The target is a toxin from Hyphomicrobiales, or possibly one domain of it.

Target sequence: MALRLTRQAEQDLDDIYVDSAGQFGLRQAAHYGDSLDACLNLLATHPFMARERTELTGSVRVHAHGSHLVVYEIERGDVVVLRVLHQRCDWEGMI

Starting nanobody, numbered sequentially along the chain: DVQLVESGGGLVQPGGSLRLSCAASESISGVPYVAWYRQGPGEQRELVAVILMTHSAIYADSVKGRFTISRDNAKNMVYLLMSNLRPEDTAVYYCNRNPDGPWGQGTQVTVSS

Folding the sequences together gives this model.
């Protein structure tokens, strides 16, 4: 079972790192980045741990990690990360 | 977990150039970042450069404009191109994904006449 990221999800992760480094320094940004990476790998091994959100556009699943939400789908057994968005933004309008 | 192995160090004269390589054991296309660190004699390890997933880079002020970090996901490689080297760049250089370790053997860069 593979983990894949959309181009937008890759940009979301970069933006999170840059913002964290600017606010808290590079060491803290690296720690949070590592915890996000671990979270994505956990989803790859347990893709059904978050319920399918049929009330949202498409058949997406949403998993919280820290101050962010990982928005993903399952495609042919692969976990596809669509977005990684801040919990306190209007994230439903962005998916 | 992805293992990272440093190489490409050596002896170079001031003003010279050197390219360090960081070979990954597996695909790095999904890896959020890779960073180069260095540790000079009697000094603490310091961050040198970070390459992000979309190929954006962050540099320490001491190397900005002289060093270029890049990644080649197809070859599972991260590079540090060092130009206009100075004696104070002498250090063991490490690439890593985890600032808490574990750390590899590193690769020695010595800038001397």
């Amino acid at each position: 079972m593979a983990l894949r990221l959309t181009r937008q999800a890759e940009q979301d992760l970069d933006d999170i790192y840059v913002d964290s480094a600017g606010q808290f320094g590079l060491r803290q940004a690296a720690h949070y980045g590592d915890s996000l990476d671990a979270c994505l790998n956990l989803l790859a091994t347990h893709p059904f741990m978050a319920r399918e959100r049929t009330e949202l556009t498409g058949s997406v699943r949403v998993h919280a990690h820290g101050s962010h939400l990982v928005v993903y789908e399952i495609e042919r057994g692969d976990v596809v990360v669509l977005r990684v968005l801040h919990q306190r933004c209007d994230w439903e309008g962005m998916i | 977990d992805v293992q990272l192995v440093e190489s490409g160090g050596g002896l170079v004269q001031p003003g010279g150039s050197l390219r360090l390589s960081c070979a990954a054991s597996e695909s790095i296309s999904g890896v959020p970042y890779v960073a180069w660190y260095r540790q000079g004699p009697g000094e603490q390890r310091e961050l040198v450069a970070v390459i992000l997933m979309t190929h954006s880079a962050i540099y320490a002020d001491s190397v900005k404009g002289r060093f270029t970090i890049s990644r080649d996901n197809a070859k599972n490689m991260v590079y540090l191109l060092m130009s206009n080297l100075r004696p104070e760049d002498t250090a063991v250089y490490y690439c890593n994904r985890n600032p808490d370790g574990p750390w590899g053997q590193g690769t020695q860069v010595t800038v001397s006449s």

All structures and binding outcomes here come from computation rather than measurement.

The first step, I58T in CDR2, is expected to hurt. Isoleucine rests against the target's Y17 and L26, whereas the threonine variant cannot be placed on the target with confidence. A smaller, more polar side chain probably covers this hydrophobic patch poorly.

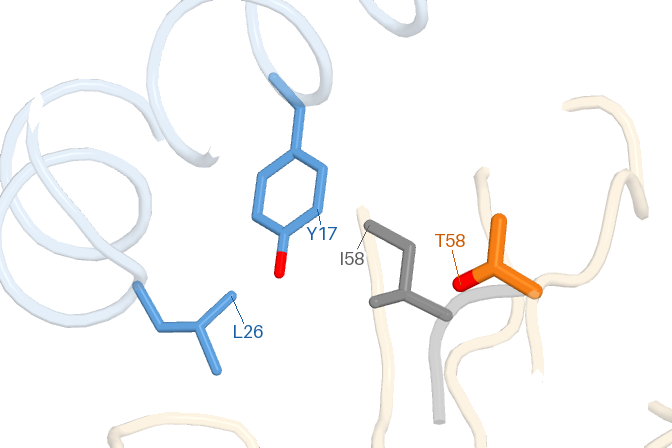
I58T beside target Y17 and L26, with the old side chain gray, the new one orange and target residues blue. In every panel, a dashed line is a polar contact in that particular model; the discussion ignores those that don't recur across predictions.

With M53I in CDR2, predicted affinity is about the same, so methionine stays. Both residues touch target E10 and make a backbone hydrogen bond to target D14. Contact with target L5 disappears, while the binder's P99 picks up target R27.

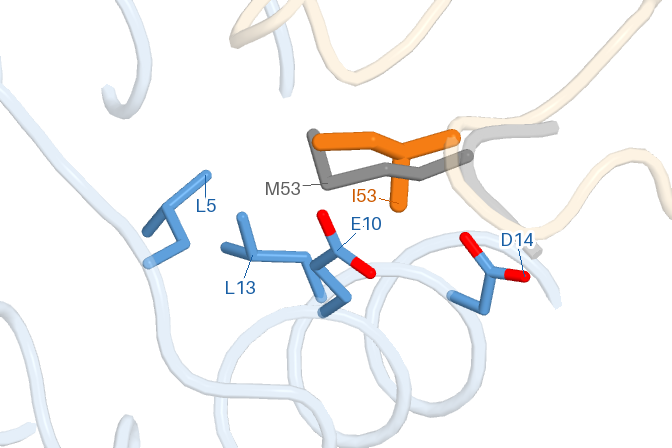
M53I with target L5, E10, L13 and D14.

D100N in CDR3 is computed to be neutral. Aspartate hydrogen-bonds to target H31, while asparagine only grazes target H31 and D34, which suggests that the bond contributes little.

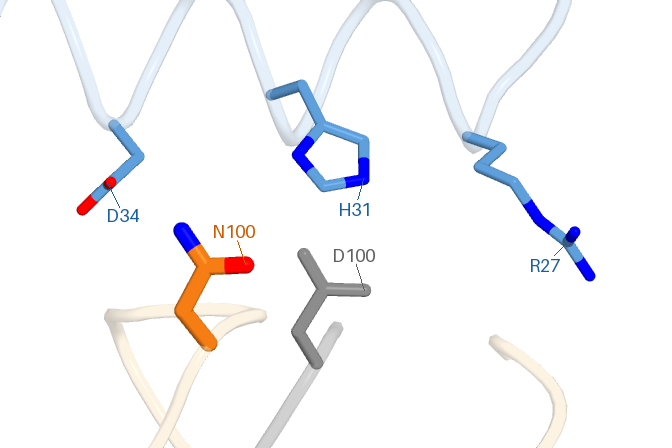
D100N near target R27, H31 and D34.

R97S, also in CDR3, is expected to reduce affinity. Arginine forms a salt bridge with target D37, and with serine there is no reliable binding pose. Short and uncharged, serine cannot replace what looks like an anchoring charge pair.

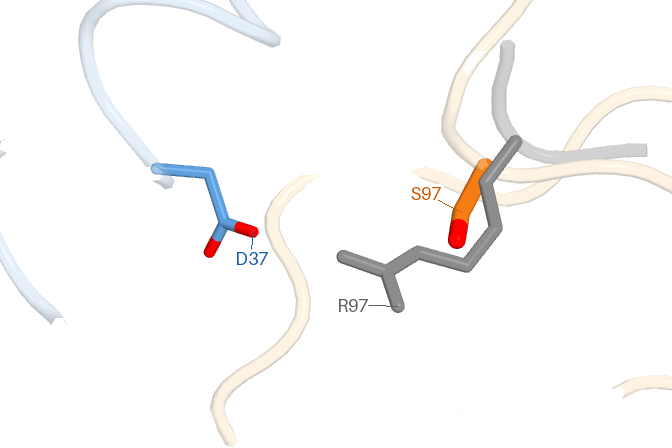
R97S and target D37.

D100Q leaves predicted affinity essentially unchanged. Glutamine gives up the hydrogen bond to target H31 and merely brushes that residue, another sign that the aspartate is dispensable.

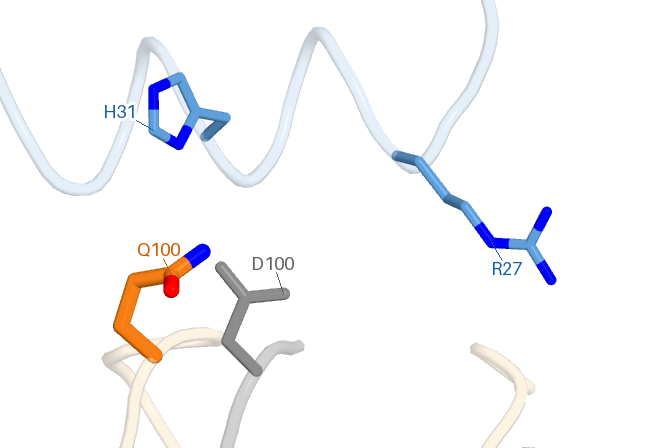
D100Q near target R27 and H31.

S29K in CDR1 is expected neither to help nor to hurt. Neither side chain makes lasting contact with the target, so the added charge has no steady partner there.

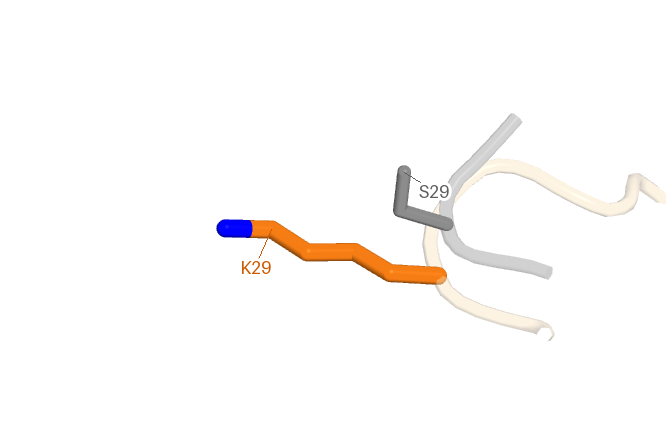
S29K, with no target residue close enough to draw.

Y33K in CDR1 is computed to be favorable. Tyrosine lies against target Y17 and A30, with hydrogen bonds to the A30 backbone and to target D34. Lysine keeps the Y17 contact and forms a salt bridge with D34. Its hydrocarbon stem and charged tip plausibly suit a spot flanked by an aromatic ring and an acid. This variant replaces the starting design as the parent sequence.

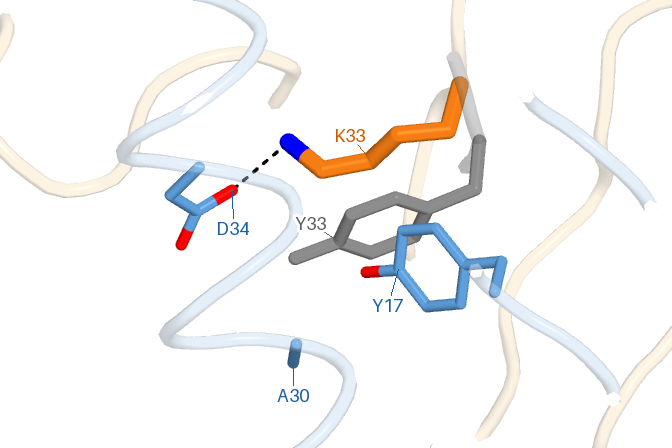
Y33K with target Y17, A30 and D34.

Next door, P32I ties with the parent sequence by the score and is not kept. Proline touches target D37, and isoleucine also reaches target L13, L36 and L40. The contacts do not explain why this wider hydrophobic footprint brings no gain.

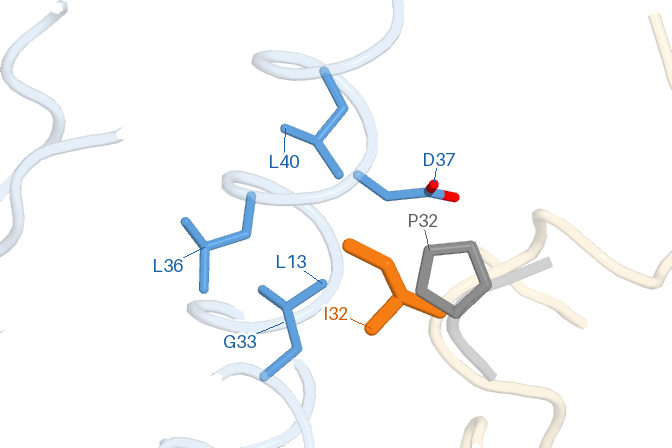
P32I among target L13, G33, L36, D37 and L40.

M53I, now alongside the binder's K33, is computed to be neutral. Isoleucine keeps the contact with target E10 but loses the backbone hydrogen bond to target D14, and binder T54 loses touch with target Q11. Methionine is retained.

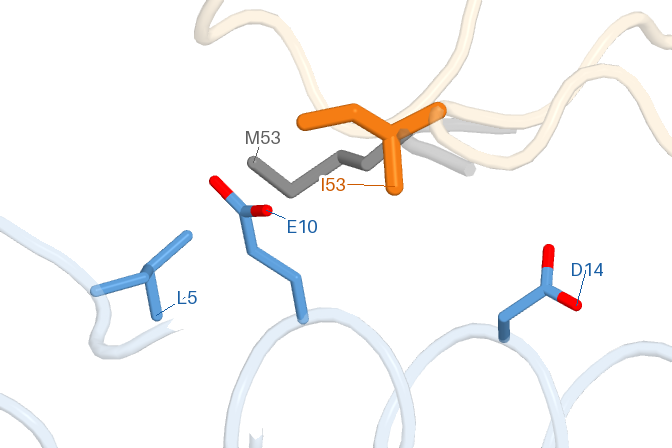
M53I with target L5, E10 and D14.

For I58F, predicted affinity is lower. In this parent sequence, isoleucine sits among target Y17, V18, A21 and L26, while phenylalanine yields no trustworthy complex. The ring may be awkward to accommodate in this background, but without a reliable pose that is a guess.

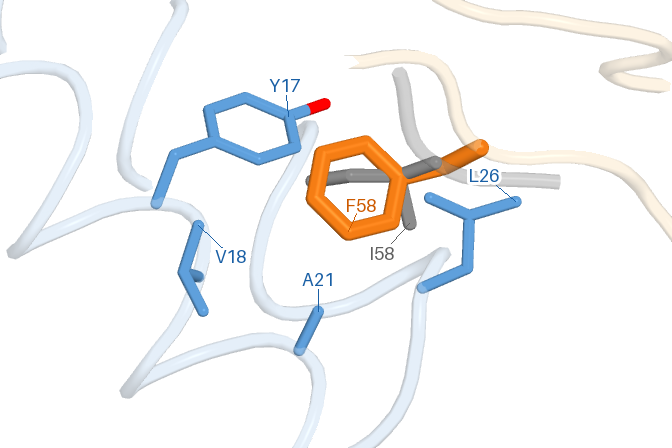
I58F beside target Y17, V18, A21 and L26.

The charge reversal K33E is computed to be unfavorable. Glutamate touches target Y17 and G33, but the salt bridge from this position to target D34 is gone. The pose shifts: binder R97 now pairs with D34, binder P99 moves from D34 to target R27 and A30, and binder I58 loses target V18 and A21. Repulsion between the two acids is a likely cause, and lysine stays.

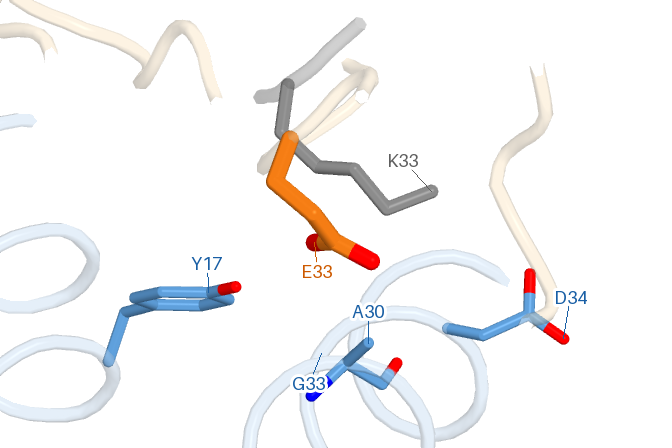
K33E with target Y17, A30, G33 and D34.

T54L in CDR2 is expected to enhance affinity and joins the parent sequence. Both residues contact target E10, Q11 and D14 and make a backbone hydrogen bond to D14, but leucine lacks threonine's side-chain bond to that aspartate. Presumably it more than compensates by covering the carbon portions of these polar side chains.

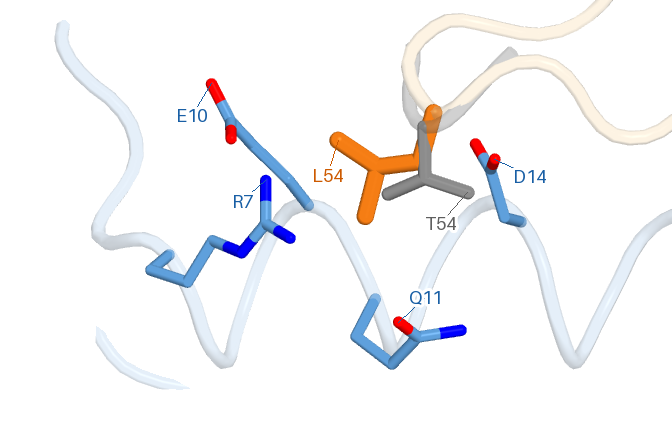
T54L against target R7, E10, Q11 and D14.

P99V in CDR3 is superior by the score and is carried forward. Proline simply leans on target D34, whereas valine makes a backbone hydrogen bond to it and contacts target A30 and H31. Unlike proline, valine has a backbone NH to donate, which may explain the gain. Binder K33 also gains contact with target A30, and binder V50 with target L26.

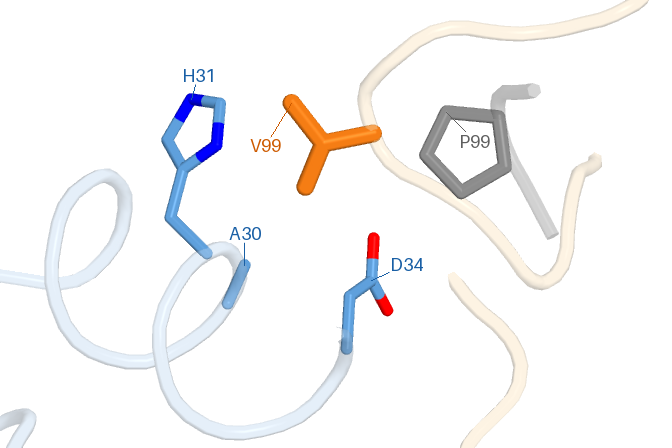
P99V with target A30, H31 and D34.

The neighboring mutation N98S makes no real difference to predicted affinity. Asparagine scarcely meets target D34, while serine hydrogen-bonds to it. With binder K33 and V99 already engaging that aspartate, another partner may add little. Asparagine stays.

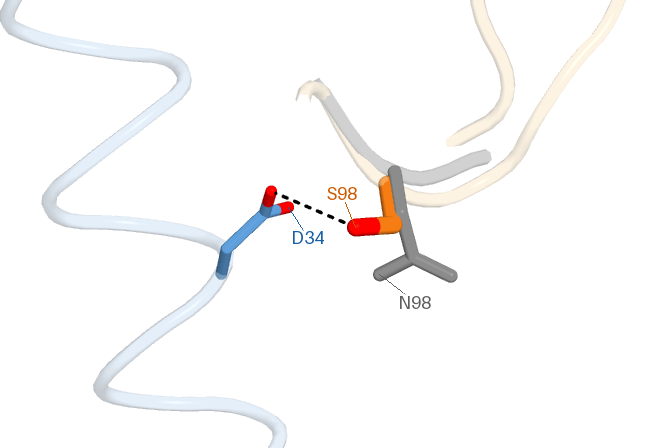
N98S and target D34.

I58F, on a parent sequence that now includes L54 and V99, is level by the score and is left out. The ring keeps isoleucine's contacts with target V18, A21 and L26 and adds Y17. Binder N98 engages target D34, but binder L54 loses target R7, and binder V99 loses target A30 and H31. Phenylalanine can evidently fit in this background, though without a net benefit.

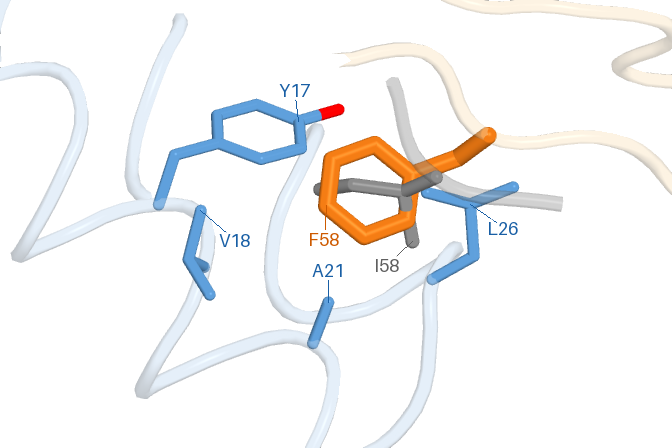
I58F among target Y17, V18, A21 and L26.

S56P in CDR2 is expected to hurt. Serine only skims target D14 and V18, and proline has no stable target contact, yet the surroundings change. Binder M53 gains target L13 and binder H55 engages D14, while the binder's V50, L54 and I58 lose packing against target L26, D14 and V18, respectively. Proline's restricted backbone probably reshapes the loop.

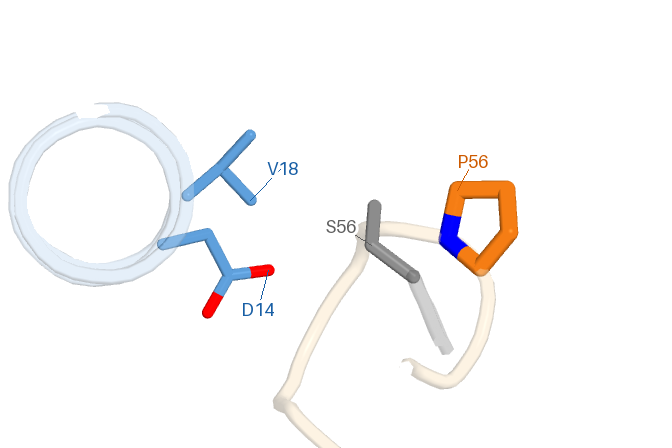
S56P near target D14 and V18.

With L52H in CDR2, predicted affinity is far lower. Leucine lies against target D14 and Y17. Histidine keeps both, adds target L13 and hydrogen-bonds to D14, as binder S56 now does too. However, the backbone bond from binder M53 to D14 disappears, along with binder R97's salt bridge to target D37 and binder L54's contact with target R7. A polar ring here seems to disturb interactions worth more than those it creates.

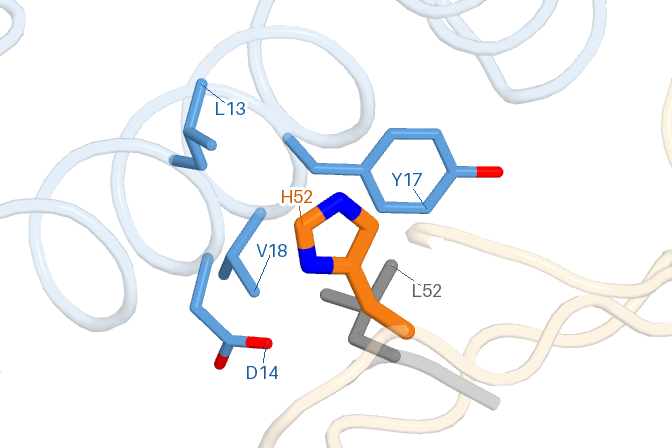
L52H with target L13, D14, Y17 and V18.

M53I, on the parent sequence carrying K33, L54 and V99, is expected to help and is kept. Its own contacts match methionine's: packing with target E10 and a backbone bond to target D14. Elsewhere, binder N98 now touches target D34 and hydrogen-bonds to its backbone, while binder K33 and V99 lose target A30 and binder V50 loses target L26. These exchanges do not clearly explain the gain, though the earlier neutral results suggest that it depends on the surrounding sequence.

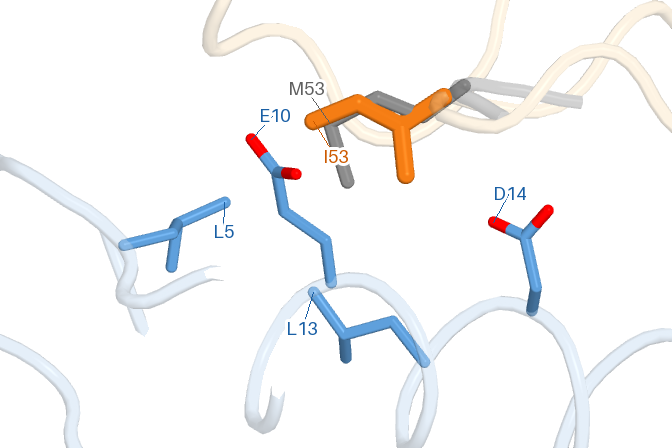
M53I beside target L5, E10, L13 and D14.

The best design overall is Y33K+M53I+T54L+P99V, which is far superior to the start by the score and has a confidently predicted interface.

Final sequence: DVQLVESGGGLVQPGGSLRLSCAASESISGVPKVAWYRQGPGEQRELVAVILILHSAIYADSVKGRFTISRDNAKNMVYLLMSNLRPEDTAVYYCNRNVDGPWGQGTQVTVSS

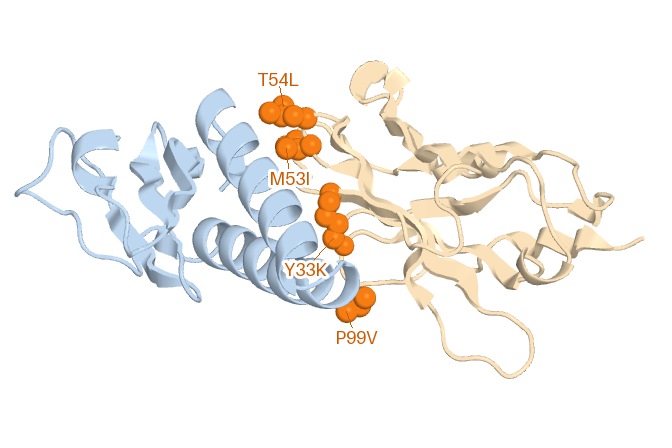
The whole final complex, with the target pale blue, the binder pale orange and side chains that differ from the start as orange spheres.

For this target, the predictions favor a binder that pairs with its helical acids while covering the hydrophobic patch around its Y17. Positive side chains are preferred at binder positions 33 and 97, with lysine facing target D34 and arginine facing target D37. Valine is favored over proline at 99, where the backbone bonds to D34, and binder N98 engages the same residue.

In CDR2, the preference is for aliphatic side chains: L52 against target D14 and Y17, I58 over target Y17, V18, A21 and L26, and I53 together with L54 over target E10, both with backbone bonds to D14. The binder's P32 and its untested framework residues L47 and V50 add further packing.

The predictions argue against an acid at binder position 33, serine at 97, threonine at 58, proline at 56 and especially histidine at 52. Phenylalanine at 58 is neutral at best, and the mutations tried at 29, 32, 98 and 100 bring no computed gain, even when they add contacts.